A phenylalanine sits beside a tryptophan on one helix of this target, a bacterial cytoplasmic protein. The pair forms an aromatic patch in a binding site that also takes in loops rich in cysteines and acidic residues.

Target sequence: MNKKLDLEAAHKHSSLHRAEILGSEICGCFYCRKIFAPDKIVEWIDESKDGVGQTAMCPCCGIDSVIGSASGFPIASEFLSQMRWHWFLN

The binder is a nanobody of 119 residues, whose framework carries three variable loops, CDR1, CDR2 and CDR3.

Starting sequence: EVQLVESGGGLVQPGGSLTLSCAASGFTVSSYWMAWYRQAPGKKRELVAGISYSGRTNYMDSVKGRFTISRDNAKNSVYLQMNSLRAEDTAVYYCATLSVSYPRRLNVWGQGTLVTVSS

Predicted structure:
């Protein structure tokens, strides 16, 4: 139905999302489409005033395109592929 | 104006080496994730190597140990050292910076430089 709207809404969950990522069971990257646990994330950007990074970087490809399951969006191959198409290929 | 310009491609024998260069203008490379992609004829573009703003590097499996991505902040440039080249490395190589977490982040590609590995 509103595929573009869903993909736009999901994108808002790919930055400034440290708490959501750390509260997720699984995360996915919508560029390389790898799925991983949040404890695999070793690099964070967009530091808060306390110097704590708020945006996760994909541990596999290094792109800031990570979404966690706590966002409510499906962390699955099909959804990540739709996001990849929308944001990187189209 | 934001621009990425690749250079250093050419014809090389298997086992040979090349260094690709990517000169950036209009933005600071150390503030972005920078990457090299390649596209062989009839195939999809693929990520070859990336370097994060903090200097962390990642490589596709088939080039690991043979290719090295690096950055020279003073020259605002990114490099790809390619050693032990194989026929399957033949492709147009692109320098890029990609980010989609914020609409205002850069999504810039160079025009590409051709690498041909042939005996």
């Amino acid at each position: 139905m509103n595929k573009k709207l869903d993909l736009e809404a999901a994108h808002k969950h790919s930055s400034l999302h440290r708490a959501e990522i750390l509260g997720s069971e699984i995360c996915g990257c919508f560029y390389c489409r790898k799925i991983f646990a949040p404890d695999k994330i070793v690099e964070w950007i967009d530091e808060s005033k306390d110097g704590v990074g708020q945006t996760a970087m994909c541990p596999c490809c290094g792109i800031d395109s990570v979404i966690g399951s706590a966002s409510g969006f499906p962390i699955a191959s099909e959804f990540l592929s739709q996001m990849r198409w929308h944001w990187f290929l189209n | 104006e934001v621009q990425l310009v690749e250079s250093g491609g050419g014809l090389v024998q298997p086992g040979g080496s090349l260094t690709l260069s990517c000169a950036a203008s209009g933005f600071t490379v150390s503030s972005y994730w920078m990457a090299w992609y390649r596209q062989a004829p009839g195939k999809k573009r693929e990520l070859v190597a990336g370097i994060s703003y903090s200097g962390r590097t990642n490589y596709m499996d088939s080039v690991k140990g043979r290719f090295t991505i690096s950055r020279d902040n003073a020259k605002n440039s990114v490099y790809l050292q390619m050693n032990s080249l194989r026929a399957e490395d033949t492709a147009v190589y692109y320098c890029a910076t990609l980010s989609v977490s914020y609409p205002r982040r850069l999504n810039v590609w160079g025009q590409g430089t051709l690498v041909t590995v042939s005996s």

Numbering runs sequentially along each chain and follows no antibody scheme. All structures and outcomes here are computed predictions, not measurements, and real binding may differ. Each trial makes one or two substitutions in the incumbent, the best design so far.

## Trial 1: Trp33 to Tyr and Val100 to Tyr

The binder's Trp33, in CDR1, rests on the target's Gly62 and Ile63. Val100, in CDR3, nestles among the target's Phe30, Ser65, Trp87 and Phe88, while its backbone hydrogen-bonds to His11. Both binder residues become tyrosine.

With the starting design as the baseline, the pair lowers predicted affinity. The variant cannot be placed reliably on the target, and this trial alone cannot say which substitution is responsible.

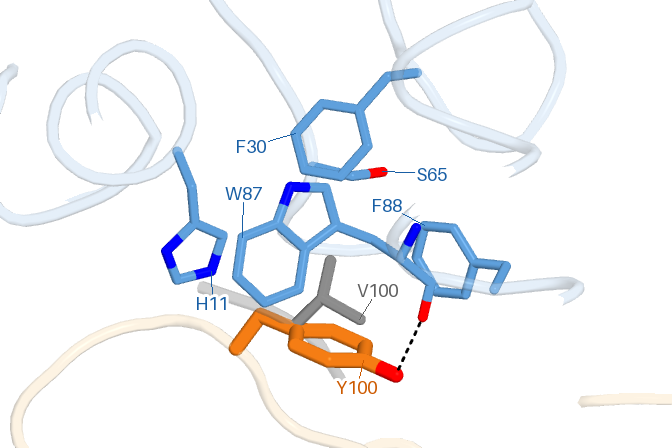
Val100 to Tyr, with the old side chain in gray, the new one in orange, and the target's His11, Phe30, Ser65, Trp87 and Phe88 in blue. In every panel, a dashed line is a polar contact in that particular model; the discussion ignores those that don't recur across predictions.

## Trial 2: Val100 to Tyr

Now Val100 to Tyr comes alone, replacing the small branched side chain that lies against the target's aromatic rings. Carrying it, the binder is expected to attach less firmly.

Again no dependable structure emerges, so this substitution is enough to do harm. A plausible reason is that tyrosine is too large for the space valine occupies.

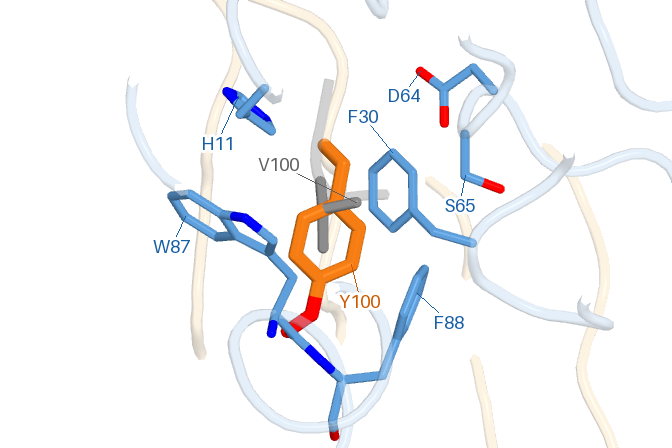
Val100 to Tyr among the target's His11, Phe30, Asp64, Ser65, Trp87 and Phe88.

## Trial 3: Tyr53 to Thr

Tyr53, in the binder's CDR2, leans on the target's Ile45. In predicted binding, Tyr53 to Thr versus the incumbent is a tie.

The shorter threonine only grazes the target's Glu43 and Ile45, which suggests that the ring adds little in this design. A tie leaves the incumbent in place.

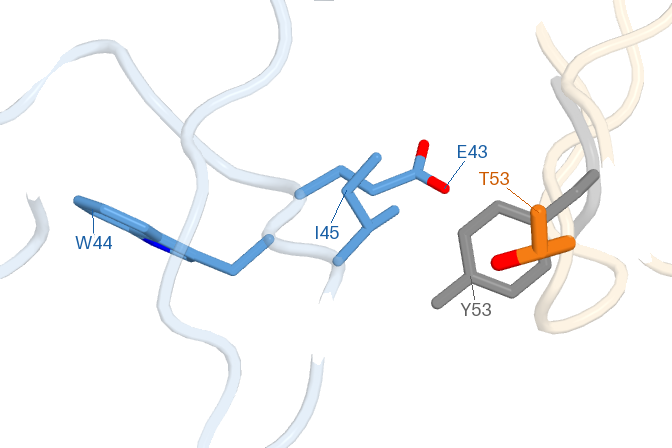
Tyr53 to Thr beside the target's Glu43, Trp44 and Ile45.

## Trial 4: Trp33 to Phe

Trp33 to Phe shrinks the aromatic side chain covering the target's Gly62 and Ile63. Adding it should make binding about the same.

Phenylalanine keeps the Ile63 contact and loses Gly62, while the binder's Arg56 gains a salt bridge to the target's Glu43. The loss and the gain may offset each other.

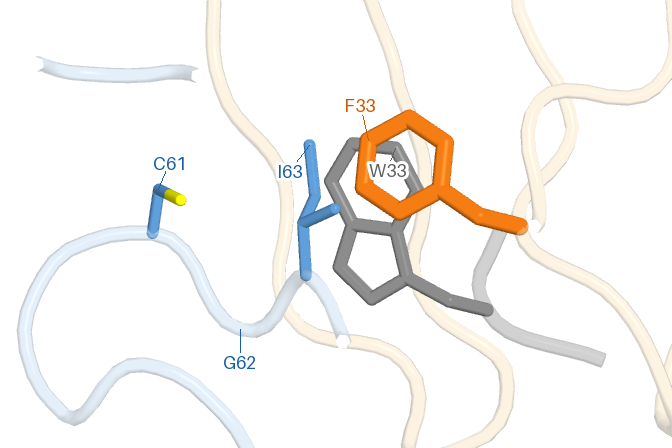
Trp33 to Phe next to the target's Cys61, Gly62 and Ile63.

## Trial 5: Val100 to Trp

Val100 to Trp puts a double ring where valine meets the target's Phe30, Ser65, Trp87 and Phe88. In this variant, the modelled bond with the target is weaker than in the incumbent.

As with tyrosine, the binder's placement becomes uncertain. The two results suggest that there is limited room here, however well an aromatic residue might seem to match its neighbors.

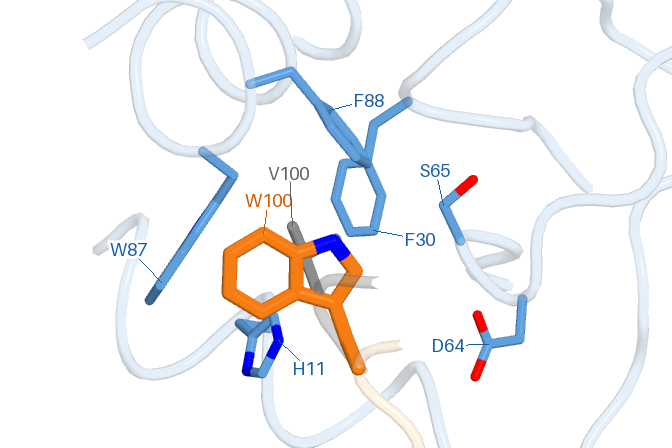
Val100 to Trp with the target's His11, Phe30, Asp64, Ser65, Trp87 and Phe88.

## Trial 6: Arg56 to Ser and Leu98 to Gly

Arg56, in CDR2, skims the target's Val42, Glu43, Cys58 and Pro59, and Leu98, in CDR3, presses against the target's Phe88. With Arg56 to Ser and Leu98 to Gly together, predicted binding goes down.

There is no trustworthy complex to inspect. Glycine removes a hydrophobic side chain and may loosen CDR3, while serine removes a positive charge near Glu43. Either or both could matter.

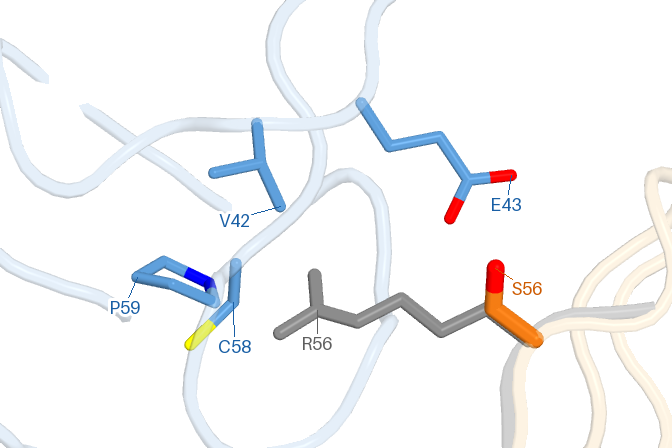
Arg56 to Ser near the target's Val42, Glu43, Cys58 and Pro59, with the variant laid onto the earlier design's pose.

## Trial 7: Tyr102 to Asn and Arg105 to Tyr

Further along CDR3, Tyr102 brushes the target's His11 and Ser15, and Arg105 makes no lasting contact. Tyr102 to Asn with Arg105 to Tyr keeps predicted affinity near the incumbent's baseline.

The backbone of Asn102 hydrogen-bonds to the target's Ser15, and Tyr105 finds no steady partner. Neither side chain appears to bear much load in this design.

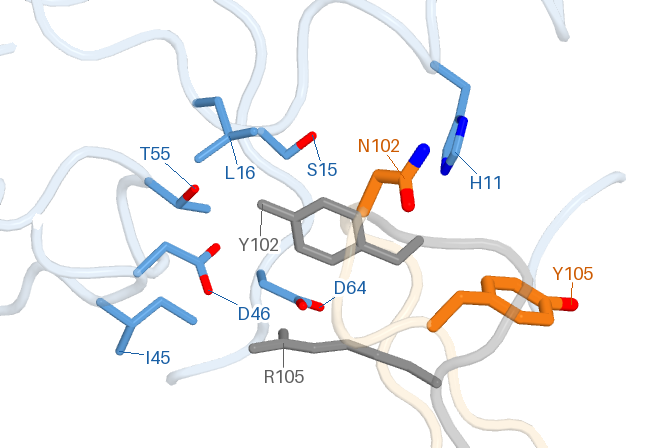
Tyr102 to Asn and Arg105 to Tyr, with target residues including His11, Ser15, Asp46 and Asp64.

## Trial 8: Asn58 to Gln and Ser101 to Thr

Asn58, in CDR2, lightly touches the target's Cys61, while Ser101, in CDR3, sits against the target's Asp64 and hydrogen-bonds to it. Carrying Asn58 to Gln and Ser101 to Thr, the binder is predicted to attach about as firmly as before.

Gln58 makes only glancing contact along the target's Pro59 to Gly62. Thr101 keeps the hold on Asp64, adds a backbone hydrogen bond to it and reaches Ser15, and the binder's Val100 settles against the target's His11. These added contacts do not explain the flat result.

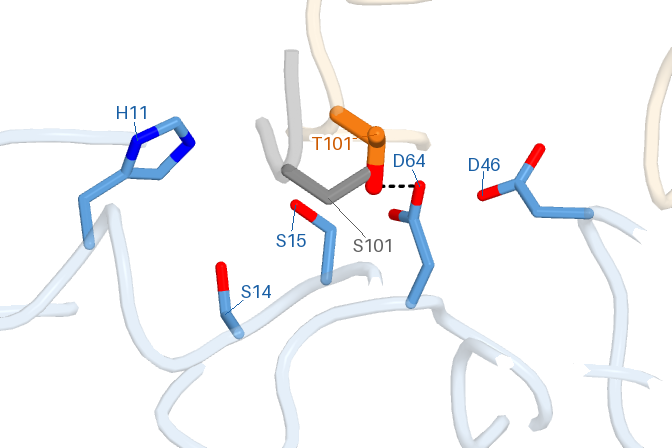
Ser101 to Thr near the target's His11, Ser14, Ser15, Asp46 and Asp64.

## Trial 9: Tyr53 to Arg

Tyr53 to Arg swaps the ring resting on the target's Ile45 for a long, positively charged side chain. Set against the incumbent, it is a draw in computed binding.

Arginine also lies against Ile45, where its hydrocarbon stem probably stands in for the ring.

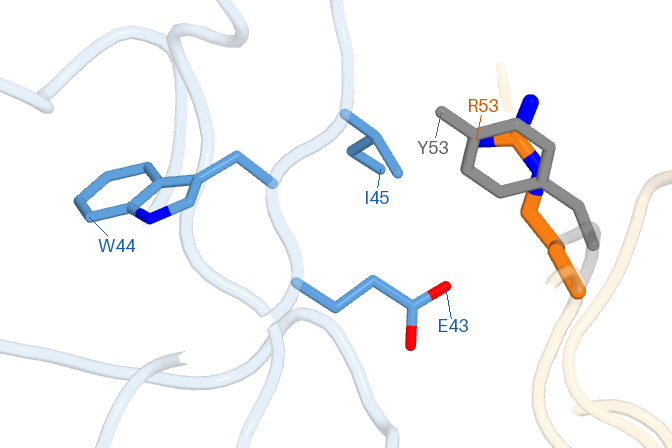
Tyr53 to Arg beside the target's Glu43, Trp44 and Ile45.

## Trial 10: Trp33 to Tyr and Leu98 to Val

The binder's Trp33 covers the target's Gly62 and Ile63, and its Leu98 meets the target's Phe88. Adding Trp33 to Tyr and Leu98 to Val is expected to make little difference to binding.

Both new residues preserve those contacts, which may be why little changes, and Tyr33 adds a hydrogen bond to the backbone of the target's Cys61. This tolerance fits with Val100 to Tyr being the trouble in trial 1.

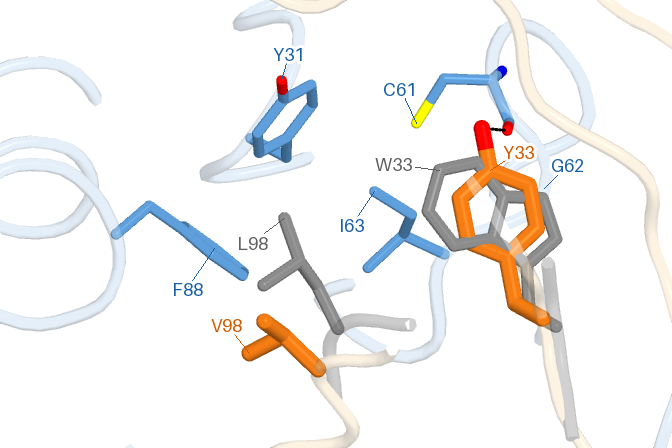
Trp33 to Tyr and Leu98 to Val with the target's Tyr31, Cys61, Gly62, Ile63 and Phe88.

## Trial 11: Trp33 to Met

Trp33 to Met replaces the rigid rings over the target's Gly62 and Ile63 with a slim, flexible hydrophobic chain. In this variant, the predicted bond with the target is far stronger, and it becomes the incumbent.

Met33 keeps Ile63, leaves Gly62 and reaches the target's Met57 and Asp64. Elsewhere, the binder's Tyr37, Asn58 and Pro103 gain contacts with the target's Phe88, Tyr31 and Ser15, respectively, though Ser101 loses its packing against Asp64. Methionine probably follows this surface better than the aromatic residues tried, letting the whole binder seat more closely.

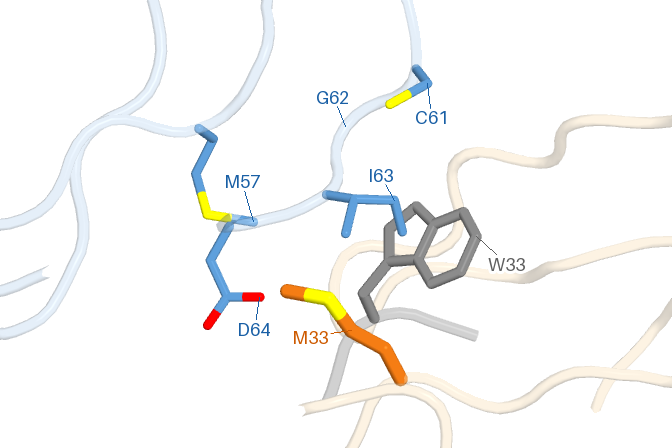
Trp33 to Met against the target's Met57, Cys61, Gly62, Ile63 and Asp64.

## Trial 12: Val100 to His

With Met33 in place, the binder's Val100 touches the target's Trp87 and Phe88 and keeps its backbone hydrogen bond to His11. With Val100 to His, modelled binding goes up, and the substitution is carried forward.

His100 retains that backbone bond and adds hydrogen bonds to the target's His11 and to both the side chain and backbone of Asp64. It fits against Phe30, Asp64, Ser65 and Phe88, while the binder's Pro103 lets go of the target's Ser15 and Leu16. The pocket seems to hold polar partners that valine cannot satisfy, and histidine can reach them with less bulk than tyrosine or tryptophan.

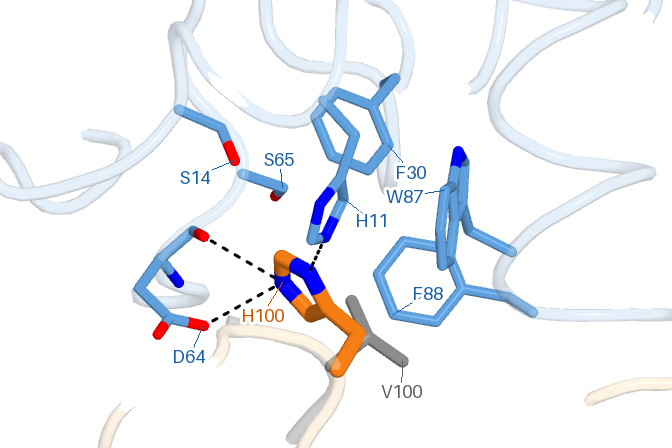
Val100 to His among the target's His11, Ser14, Phe30, Asp64, Ser65, Trp87 and Phe88.

## Trial 13: Leu98 to Ala and His100 to Asn

The binder's Leu98 now rests on the target's Tyr31 and Phe88, and His100 links the target's His11 and Asp64. Relative to the incumbent, Leu98 to Ala with His100 to Asn raises predicted affinity, and both are kept.

Ala98 scarcely reaches the target. Asn100 preserves histidine's partners, gains a hydrogen bond to the target's Ser14 and bonds to Asp64 through its own backbone too. The binder's Ser101 also gains a backbone bond to Asp64, and its Leu47 and Tyr102 meet the target's Arg84 and His11, respectively. The compact amide may suit the pocket better, or alanine may make room, but the trial cannot separate them.

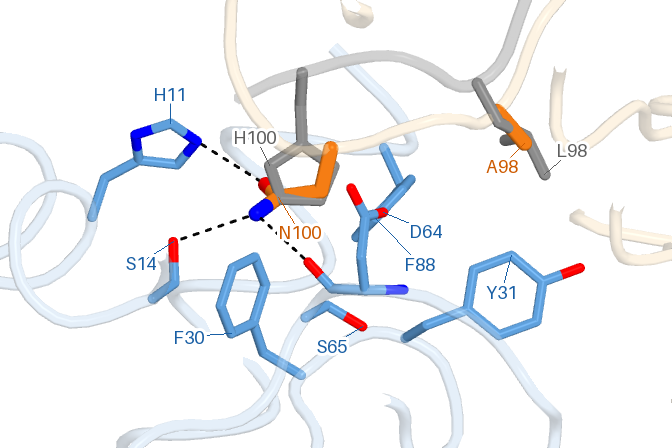
His100 to Asn and Leu98 to Ala with the target's His11, Ser14, Phe30, Tyr31, Asp64, Ser65 and Phe88.

## Trial 14: Asn100 to Val

Asn100 to Val restores the starting residue where asparagine hydrogen-bonds to the target's His11, Ser14 and Asp64. Carrying it, the binder is expected to attach far less firmly.

Valine returns to the target's Phe30, Trp87 and Phe88, and of the hydrogen bonds only its backbone link to His11 survives. The binder's Arg45 and Arg105 also lose their bonds to the target's backbone at Leu89 and Trp87. This isolates Asn100 as important, most likely for its polar network.

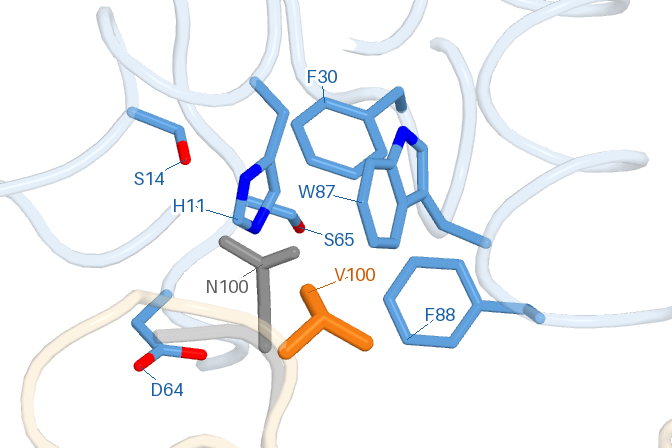
Asn100 to Val among the target's His11, Ser14, Phe30, Asp64, Ser65, Trp87 and Phe88.

## Trial 15: Arg105 to Asn

In the incumbent, Arg105 lies along the target's Trp87 and hydrogen-bonds to its backbone. For Arg105 to Asn versus the incumbent, predicted binding gives a large advantage to the incumbent.

Asn105 has no stable contact, probably because it is too short. Contacts shift elsewhere too, and the binder's Asn100 loses its bond to the target's Ser14. A position that seemed idle in trial 7 now appears to brace CDR3.

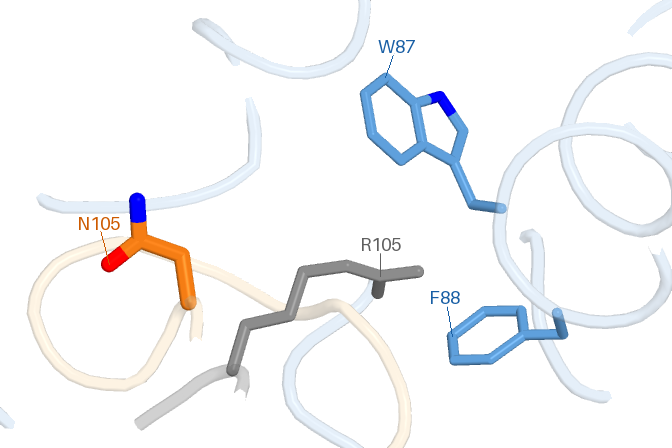
Arg105 to Asn beside the target's Trp87 and Phe88.

## Trial 16: Tyr53 to Arg

The binder's Tyr53 now hydrogen-bonds to the target's Glu43 and rests on Ile45 and Met57. Adding Tyr53 to Arg to this incumbent is predicted to make binding far weaker.

Arg53 trades those contacts for salt bridges with the target's Asp46 and Asp64. Meanwhile, the binder's Asn100 loses its Ser14 bond and its packing against Asp64, and Asn58 loses a bond to the backbone of the target's Cys61. The same substitution was neutral in trial 9, so the likely difference is that tyrosine now does more, and there is a network around Asp64 to disturb.

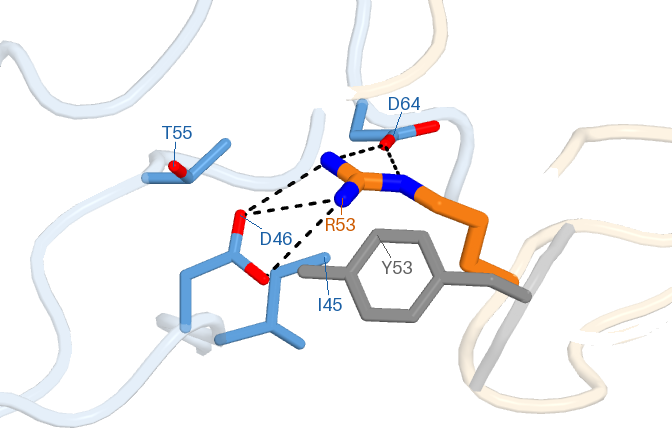
Tyr53 to Arg near the target's Ile45, Asp46, Thr55 and Asp64, with the old binder laid onto the new pose.

## Trial 17: Tyr53 to Lys

Tyr53 to Lys places a flexible, charged chain where the ring meets the target's Glu43, Ile45 and Met57. In this variant, the computed bond with the target is far weaker than in the incumbent.

The complex is too uncertain to read contacts from. Presumably a positive charge cannot make up for the ring's packing and hydrogen bond, even near acidic residues.

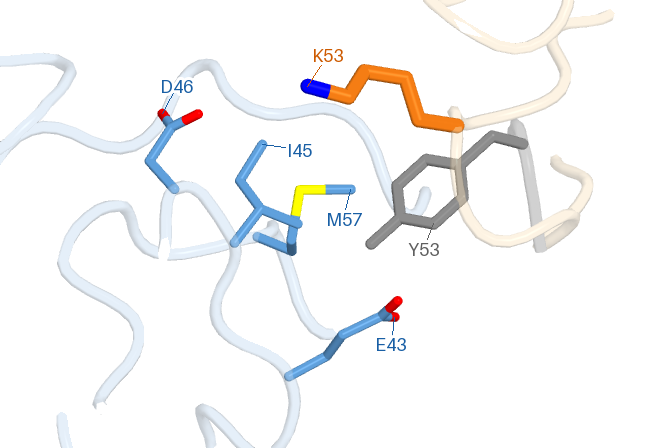
Tyr53 to Lys near the target's Glu43, Ile45, Asp46 and Met57.

## What the target wants

The best design overall comes from trial 13. It differs from the start by Trp33 to Met, Leu98 to Ala and Val100 to Asn, and is predicted to bind far better, with a confidently modelled interface.

Final sequence: EVQLVESGGGLVQPGGSLTLSCAASGFTVSSYMMAWYRQAPGKKRELVAGISYSGRTNYMDSVKGRFTISRDNAKNSVYLQMNSLRAEDTAVYYCATASNSYPRRLNVWGQGTLVTVSS

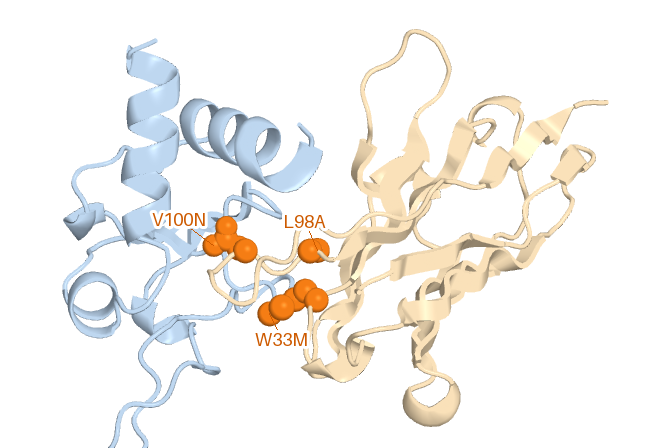
The whole final complex, with the target in pale blue, the binder in pale orange and the side chains that differ from the start as orange spheres.

The predictions favor a flexible hydrophobic residue, methionine, at binder position 33, against the target's Met57, Ile63 and Asp64. At position 100 they favor a compact hydrogen-bonding side chain, asparagine or histidine, that engages the target's His11 and Asp64. Alanine is compatible at position 98, though its own contribution is untested.

With that core in place, they favor keeping the binder's Tyr53 for its ring and hydroxyl, and Arg105 for its reach to the target's Trp87. Other contacts look useful but were never varied: the binder's Arg104 forms salt bridges with the target's Asp46 and Asp64, and framework residues Tyr37, Lys44, Arg45 and Leu47 line the target's helix from Arg84 to Leu89.

The predictions argue against large aromatics or a return to valine at position 100, against pairing Ser56 with Gly98, and, in the final design, against a short side chain at 105 or a positive charge at 53. Positions that tolerate change in an early design can become demanding once the interface shifts around them.